# Nanobody mutations against a bacterial ABM domain-containing protein

Target, an ABM domain-containing protein: MSVRVTLNCQVKPDQFQTLLPFLEDNLPNVRGFKGNMQVKVLFDEKNNEMFLDEEWLTLESHQAYLNFIEQNGILEELGSFLLAPPTIKYFDKVEI

Starting nanobody, numbered sequentially along the chain: QVQLVESGGRLVQTGGSLRLSCAASGDTDSIYLVGWFRQAPGKEREFVAAITWSGGTTYYADSVAGRFTISRDNAKNTVALQMNSLKPEDTAIYYCAADPFLSSGDEYRYWGQGTQVTVSS

Here is the predicted structure of the unmutated complex.
């Protein structure tokens, strides 16, 4: 069963427009990574919060992706736009 | 299981400097992120700074950016917080926290006991 992954990111003041090109360059890489099923990017301008809503085949596939972007420097670059580390949560779907 | 022990909190004058240390022991291979939080009397706990266990990425709250530096010593399994240009509003109990990333929500999995920093005017 797939897993829903959410990332809450507190973006630095006035940095979202600078963050957008970074996201556009990197979303194809996440969408092409083994186990990714979906990535949606949402932004709350009032609270300067970006929300990444993702679906992955397994928790382990998302962890592998996190390791990959840590090792190649993408995670560090993402962090440069943020006031704090992303808050990451994993959810199982409820069949109702 | 991970144990975290803070040290270095004390009374300092405004404008002074202080170095906090956090020693990690136990299953440290499970740690992804280590951070410092603080709580002043009558206030909610707030984020101060964090570093990935690899040492590659650092984060700072706006209120401390440029004054505080977080660093990691891989050989000693310790994380340090160098605090410069201290202000009375930096007075708080400082907590070291660590998280394996997989169990992250809005709360880190492991916490130290806290160390008191008091900045006199």
């Amino acid at each position: 069963m797939s897993v829903r992954v959410t990332l809450n990111c507190q973006v630095k003041p006035d940095q979202f427009q600078t963050l957008l090109p970074f996201l556009e360059d990197n979303l194809p890489n996440v969408r092409g990574f083994k186990g990714n099923m979906q990535v949606k990017v949402l932004f709350d301008e009032k609270n300067n919060e970006m929300f990444l809503d993702e679906e992955w085949l397994t928790l382990e596939s998302h962890q592998a992706y996190l390791n990959f972007i840590e090792q190649n420097g993408i995670l560090e670059e993402l962090g440069s736009f943020l006031l704090a580390p992303p808050t990451i949560k994993y959810f199982d779907k409820v069949e109702i | 299981q991970v144990q975290l022990v803070e040290s270095g909190g004390r009374l300092v004058q405004t404008g002074g400097s202080l170095r906090l240390s956090c020693a990690a022991s136990g299953d440290t291979d499970s740690i992804y992120l280590v951070g410092w939080f603080r709580q002043a009397p009558g206030k909610e706990r707030e984020f101060v700074a964090a570093i990935t266990w690899s040492g590659g990425t650092t984060y700072y709250a706006d209120s401390v950016a440029g004054r505080f530096t977080i660093s990691r010593d891989n050989a000693k399994n310790t994380v340090a917080l160098q605090m410069n240009s201290l202000k009375p509003e930096d007075t708080a109990i400082y907590y070291c926290a660590a998280d394996p990333f997989l169990s992250s929500g809005d709360e880190y999995r492991y916490w130290g006991q806290g160390t008191q920093v008091t900045v006199s005017s």

All structures and outcomes here were computed, and none was measured in a lab.

## CDR3 and its neighbours

The first candidate carried S104F, at a CDR3 serine that only grazed target Ile88 and Lys89. With this mutation, predicted binding weakened relative to the starting design. No reliable pose emerged, but an aromatic ring may have been too bulky here.

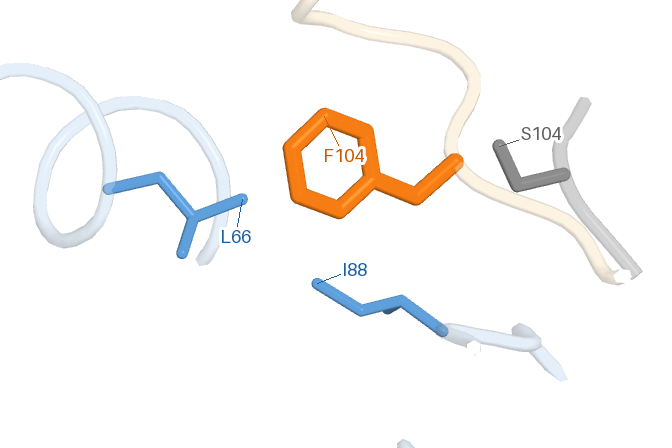
S104F near target Leu66 and Ile88, with the old side chain gray, the new one orange and target residues blue. In every panel, a dashed line is a polar contact in that particular model; the text counts only contacts that most of the models share.

Next came Y32S, L102G and Y108F together. In CDR1, Tyr32 had lightly touched target Glu70 and Leu75. In CDR3, Leu102 had rested on target Leu59 and Gln63, and Tyr108 had brushed target Pro85. The combination hurt predicted binding and left the pose uncertain. Lost side-chain surface was a plausible cause, though no single mutation could be blamed.

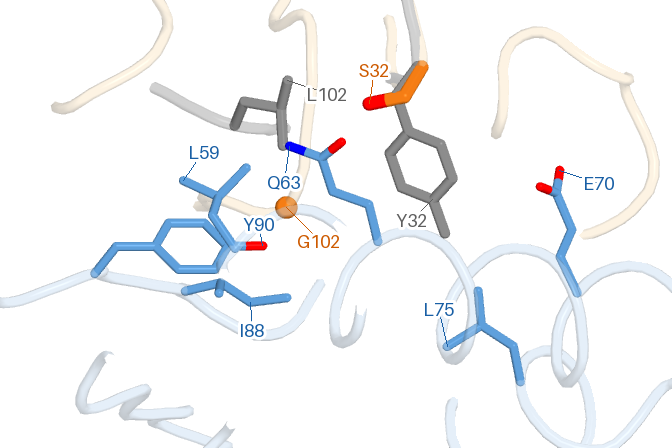
L102G and Y32S laid onto the earlier pose, with target Leu59, Gln63, Glu70 and Leu75.

S104I returned to the binder serine beside target Ile88 and Lys89. The computed call was weaker binding than the best design so far, with no dependable pose. Both large hydrophobic replacements had fared worse, suggesting that this position suited something small or polar.

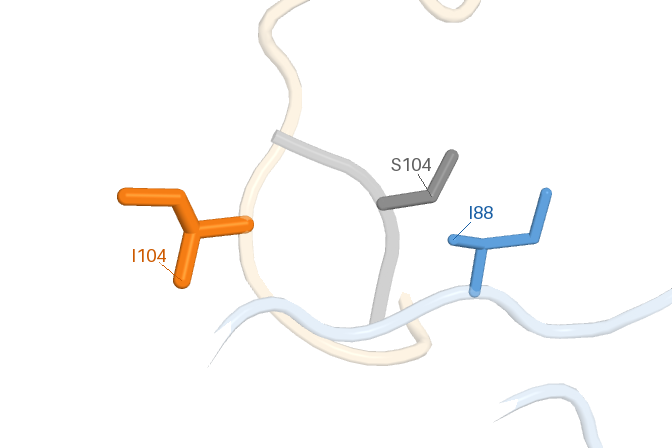
S104I laid onto the earlier pose, beside target Ile88.

## CDR2 around target Pro85, and CDR3 position 102

Ala50 in CDR2 lay against target Pro85. With A50T, modelled binding weakened. The complex could not be placed confidently; perhaps the branched, polar threonine fitted the proline ring less well than a methyl group.

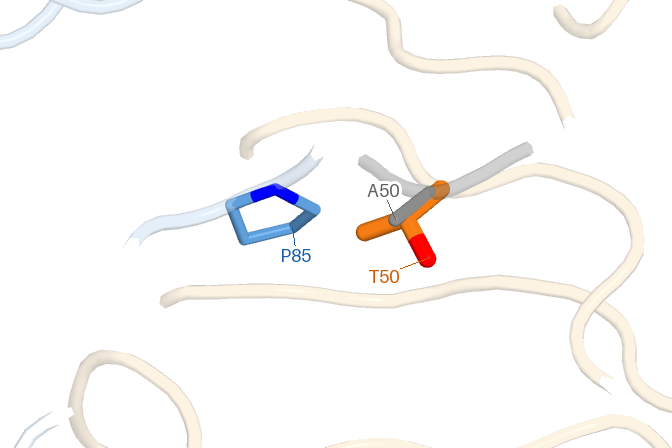
A50T beside target Pro85.

Then came L102I, at the CDR3 leucine touching target Leu59 and Gln63. It made little difference to predicted binding and was not kept. Binder Ile102 retained both contacts and reached target Tyr90, so the isomers seemed interchangeable in this pose.

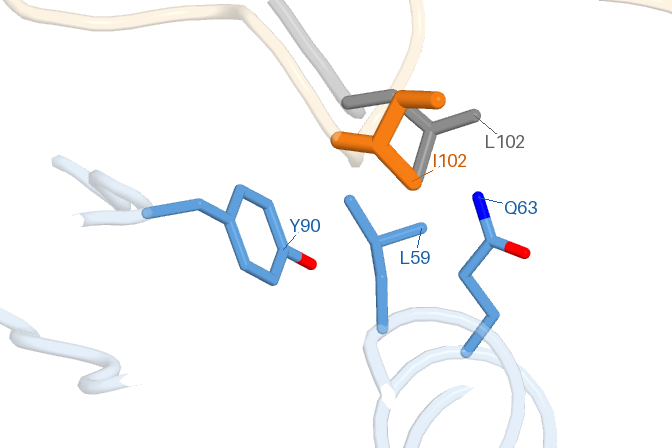
L102I with target Leu59, Gln63 and Tyr90.

Y59R replaced a CDR2 ring that covered target Gly79, Ala84, Pro85 and Pro86. The prediction was weaker binding than the best design so far, and the pose was unresolved. A flexible, charged chain probably made a poor cover for this largely nonpolar patch.

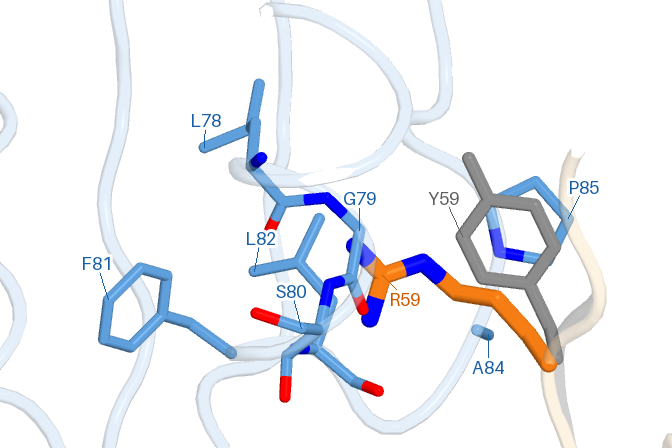
Y59R laid onto the earlier pose, near target Gly79, Leu82, Ala84 and Pro85.

Another candidate put a ring in place of binder Ala50, against target Pro85. With A50F, expected binding fell, and no trustworthy pose remained. Since threonine had also lost ground, limited room seemed a likelier explanation than polarity.

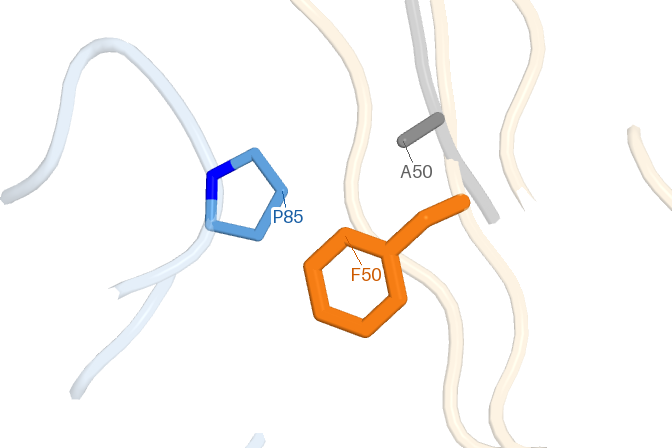
A50F beside target Pro85.

## CDR3 position 103 and the target strand

S103G changed a CDR3 serine with no consistent target contact. It helped predicted binding greatly, and this candidate became the best design so far. Binder Gly103 formed a backbone-to-backbone hydrogen bond with Ile88 in a target strand. Elsewhere, binder Tyr32 gained packing and a hydrogen bond with target Glu70, and binder Tyr59 reached target Leu82. Glycine's small size and backbone freedom may have let the loop settle against the strand.

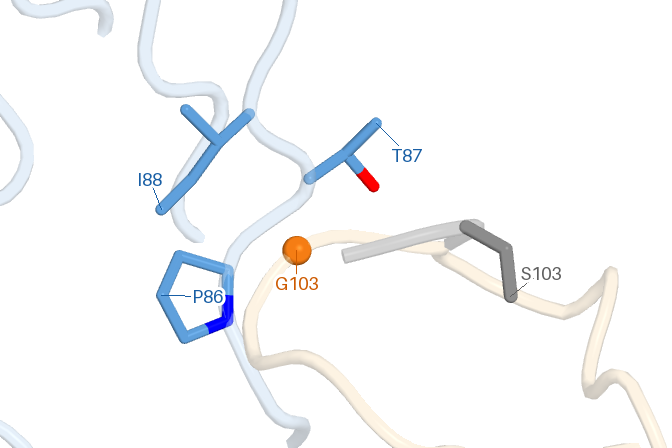
S103G with target Pro86, Thr87 and Ile88, the old binder laid onto the new pose.

The next candidate combined V34M, T57N and G103S. Val34 in CDR1 had no lasting target contact, Thr57 in CDR2 skimmed target Glu76 and Gly79, and binder Gly103 held the bond to target Ile88. The computed call was far weaker binding than the best design so far, without a reliable pose. Restoring the serine probably contributed, given the preceding result, but the other mutations' effects were unknown.

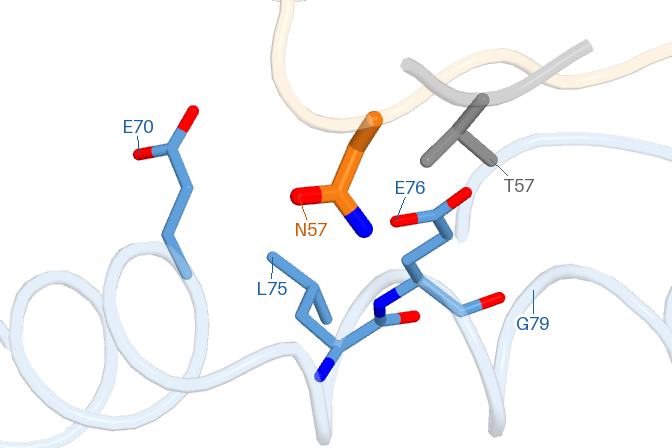
T57N with target Glu70, Leu75, Glu76 and Gly79.

## CDR1 and target Glu70

Binder Tyr32 leaned on and hydrogen-bonded to Glu70 in a target helix. With Y32R, predicted binding held steady, so tyrosine stayed. The arginine made a salt bridge with target Glu70 and a hydrogen bond to target Asn67. Binder Phe101 gained contact with target Gln63, while binder Leu102 left target Leu75 and Ile88. The gains and losses may have cancelled.

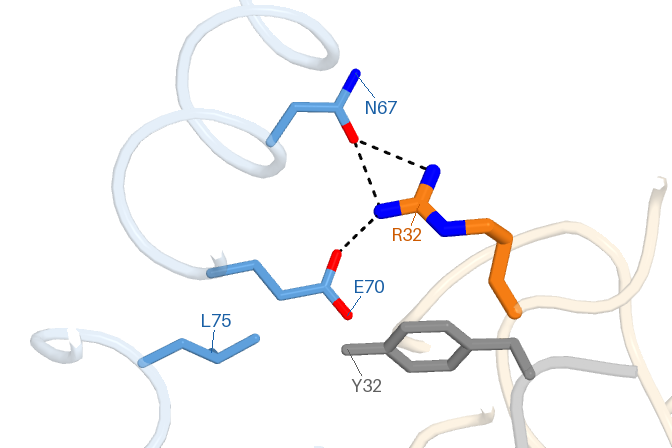
Y32R with target Asn67, Glu70 and Leu75.

Y32R was then combined with A50S and Y59R. Binder Tyr32 had engaged target Glu70, binder Ala50 had met target Pro85, and binder Tyr59 had covered target Gly79, Leu82 and Ala84 through Pro86. The set hurt predicted binding badly and gave no credible pose. Y32R alone had been neutral and Y59R unfavorable earlier, which pointed tentatively to disruption around target Pro85.

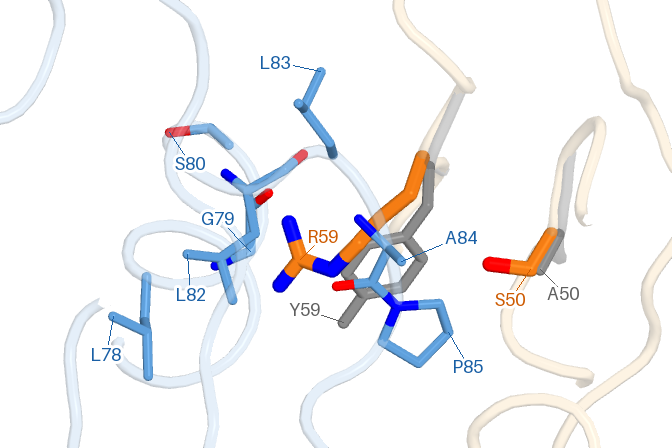
Y59R and A50S laid onto the earlier pose, near target Gly79, Leu82, Ala84 and Pro85.

## CDR2 and CDR3 between helix and strand

L102I was tried again, now that binder Leu102 sat against target Leu75, Pro86 and Ile88. The prediction was weaker binding than the best design so far. The pose shifted, leaving the isoleucine just brushing target Gln63. Binder Thr52 took over target Glu70 from binder Tyr32, binder Phe101 gained target Leu66, and binder Tyr59 lost target Leu82. Branching near the backbone, tolerated earlier, apparently suited the loop less once it lay along the strand.

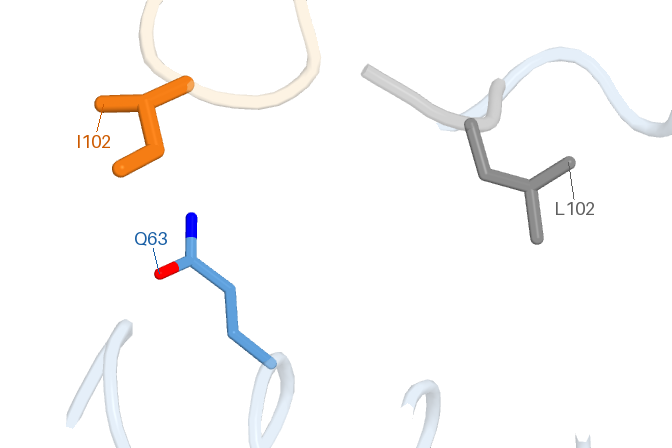
L102I near target Gln63, the old binder laid onto the new pose.

Binder Tyr59 still spanned target Gly79, Leu82 and Ala84 through Pro86. With Y59F, modelled binding improved, and the mutation was carried forward with S103G. The ring kept all those contacts except Leu82. Binder Thr52 gained packing and a hydrogen bond at target Glu70, where binder Tyr32 lost its packing, and binder Thr57 reached target Leu75. Together with the arginine result, this suggested that the patch preferred a nonpolar ring and had no need for the hydroxyl.

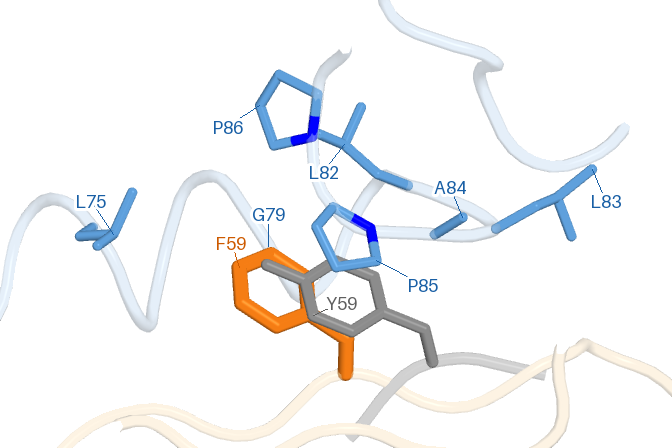
Y59F with target Leu75, Gly79, Ala84, Pro85 and Pro86.

G55L, T58R and L102F followed as a group. In CDR2, Gly55 had no stable contact and Thr58 made a backbone hydrogen bond to target Glu76; in CDR3, Leu102 now touched target Leu66, Leu75 and Ile88. The group helped predicted binding, and all three were kept.

Binder Leu55 lay against target Glu70 and Gln71. Binder Arg58 preserved the backbone bond and added packing and a salt bridge with target Glu76. Binder Phe102 contacted target Leu66, Pro85, Pro86 and Ile88, pairing backbones with Ile88. Among other shifts, binder Asp62 moved from target Leu83 to Lys12, and binder Ser54 lost its hydrogen bond to target Glu70. Added burial and charge pairing could both have helped, but no mutation was tested alone.

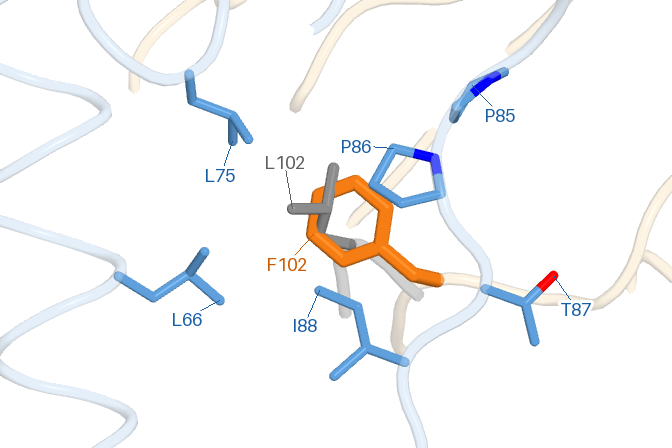
L102F with target Leu66, Leu75, Pro85, Pro86 and Ile88.

## CDR1 and CDR2 along the target helix

Another candidate carried Y32W, L33Y and L55F. Binder Tyr32 had hydrogen-bonded to target Glu70, its CDR1 neighbour Leu33 had touched target Pro85, and binder Leu55 had rested on target Glu70 and Gln71. The computed call was far weaker binding than the best design so far.

The tryptophan met target Leu66 but made no bond to Glu70. Binder Tyr33 added a hydrogen bond to the backbone of target Pro86, and binder Phe55 extended to target Asn67. Despite these and other gains, binder Arg58 lost its salt bridge, and binder Phe101 and Phe102 lost target Ile88 and Leu66, respectively. Three larger side chains together may have disturbed the fit.

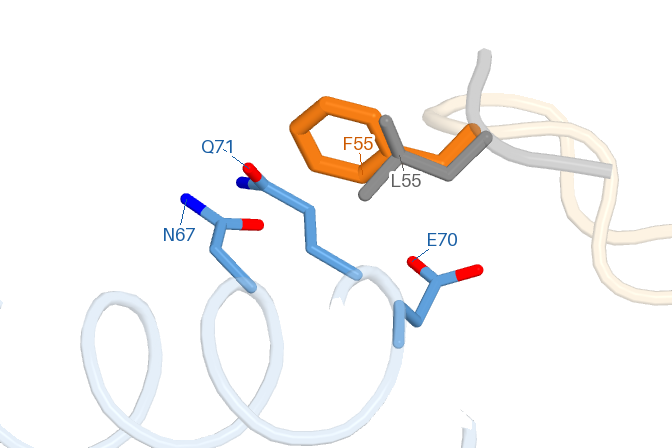
L55F with target Asn67, Glu70 and Gln71.

Binder Tyr32, hydrogen-bonded to target Glu70, was then changed alone. With Y32V, predicted binding weakened sharply. The valine made no persistent contact, and binder Phe101 lost its packing against target Leu66, Ile88 and Tyr90. Unlike tyrosine or arginine, valine offered no side-chain donor for the glutamate, and it may also have been too small to support CDR3.

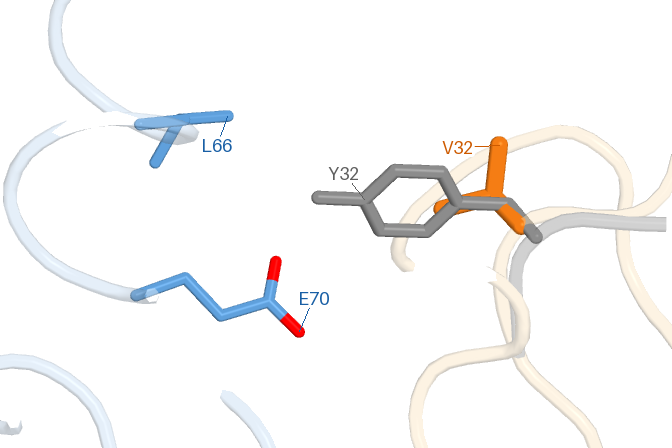
Y32V with target Leu66 and Glu70.

## The whole interface

The best design overall carried G55L, T58R, Y59F, L102F and S103G. Its interface was modelled with confidence, and its predicted binding was far better than the starting design's.

Final sequence: QVQLVESGGRLVQTGGSLRLSCAASGDTDSIYLVGWFRQAPGKEREFVAAITWSLGTRFYADSVAGRFTISRDNAKNTVALQMNSLKPEDTAIYYCAADPFFGSGDEYRYWGQGTQVTVSS

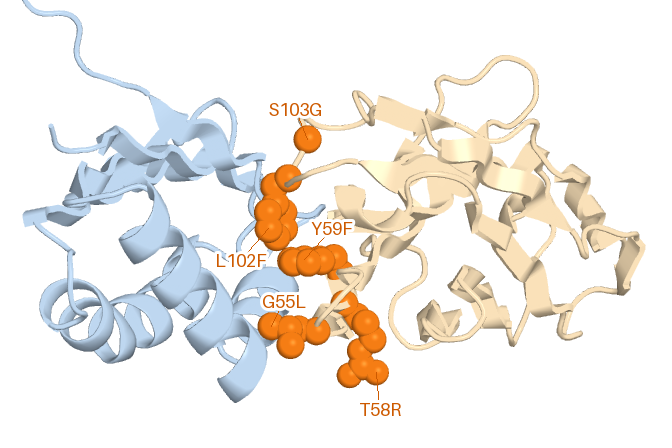
The final complex, with the target pale blue, the binder pale orange and side chains that differ from the start as orange spheres.

The predictions favored a CDR3 lying along the target strand at Thr87 and Ile88. Glycine at binder position 103 gave the largest gain, and in the final model its backbone bonded to target Thr87. Beside it, binder Phe101 and Phe102 covered the hydrophobic surface around target Leu66 and Ile88. Around target Pro85, the preference was for a nonpolar ring at binder position 59 and a small alanine at 50, accompanied by binder Leu33 and framework Phe47.

Target Glu70 appeared to want a long hydrogen-bond donor at binder position 32, either tyrosine or arginine, with binder Thr52 and Thr57 adding further bonds. The favored design also placed binder Leu55 on that helix and paired binder Arg58 with target Glu76 and binder Asp62 with target Lys12, though their separate contributions were untested.

On the binder, the predictions argued against enlarging position 50, large hydrophobic residues at 104, arginine at 59, valine at 32, and isoleucine at 102 once Gly103 was present.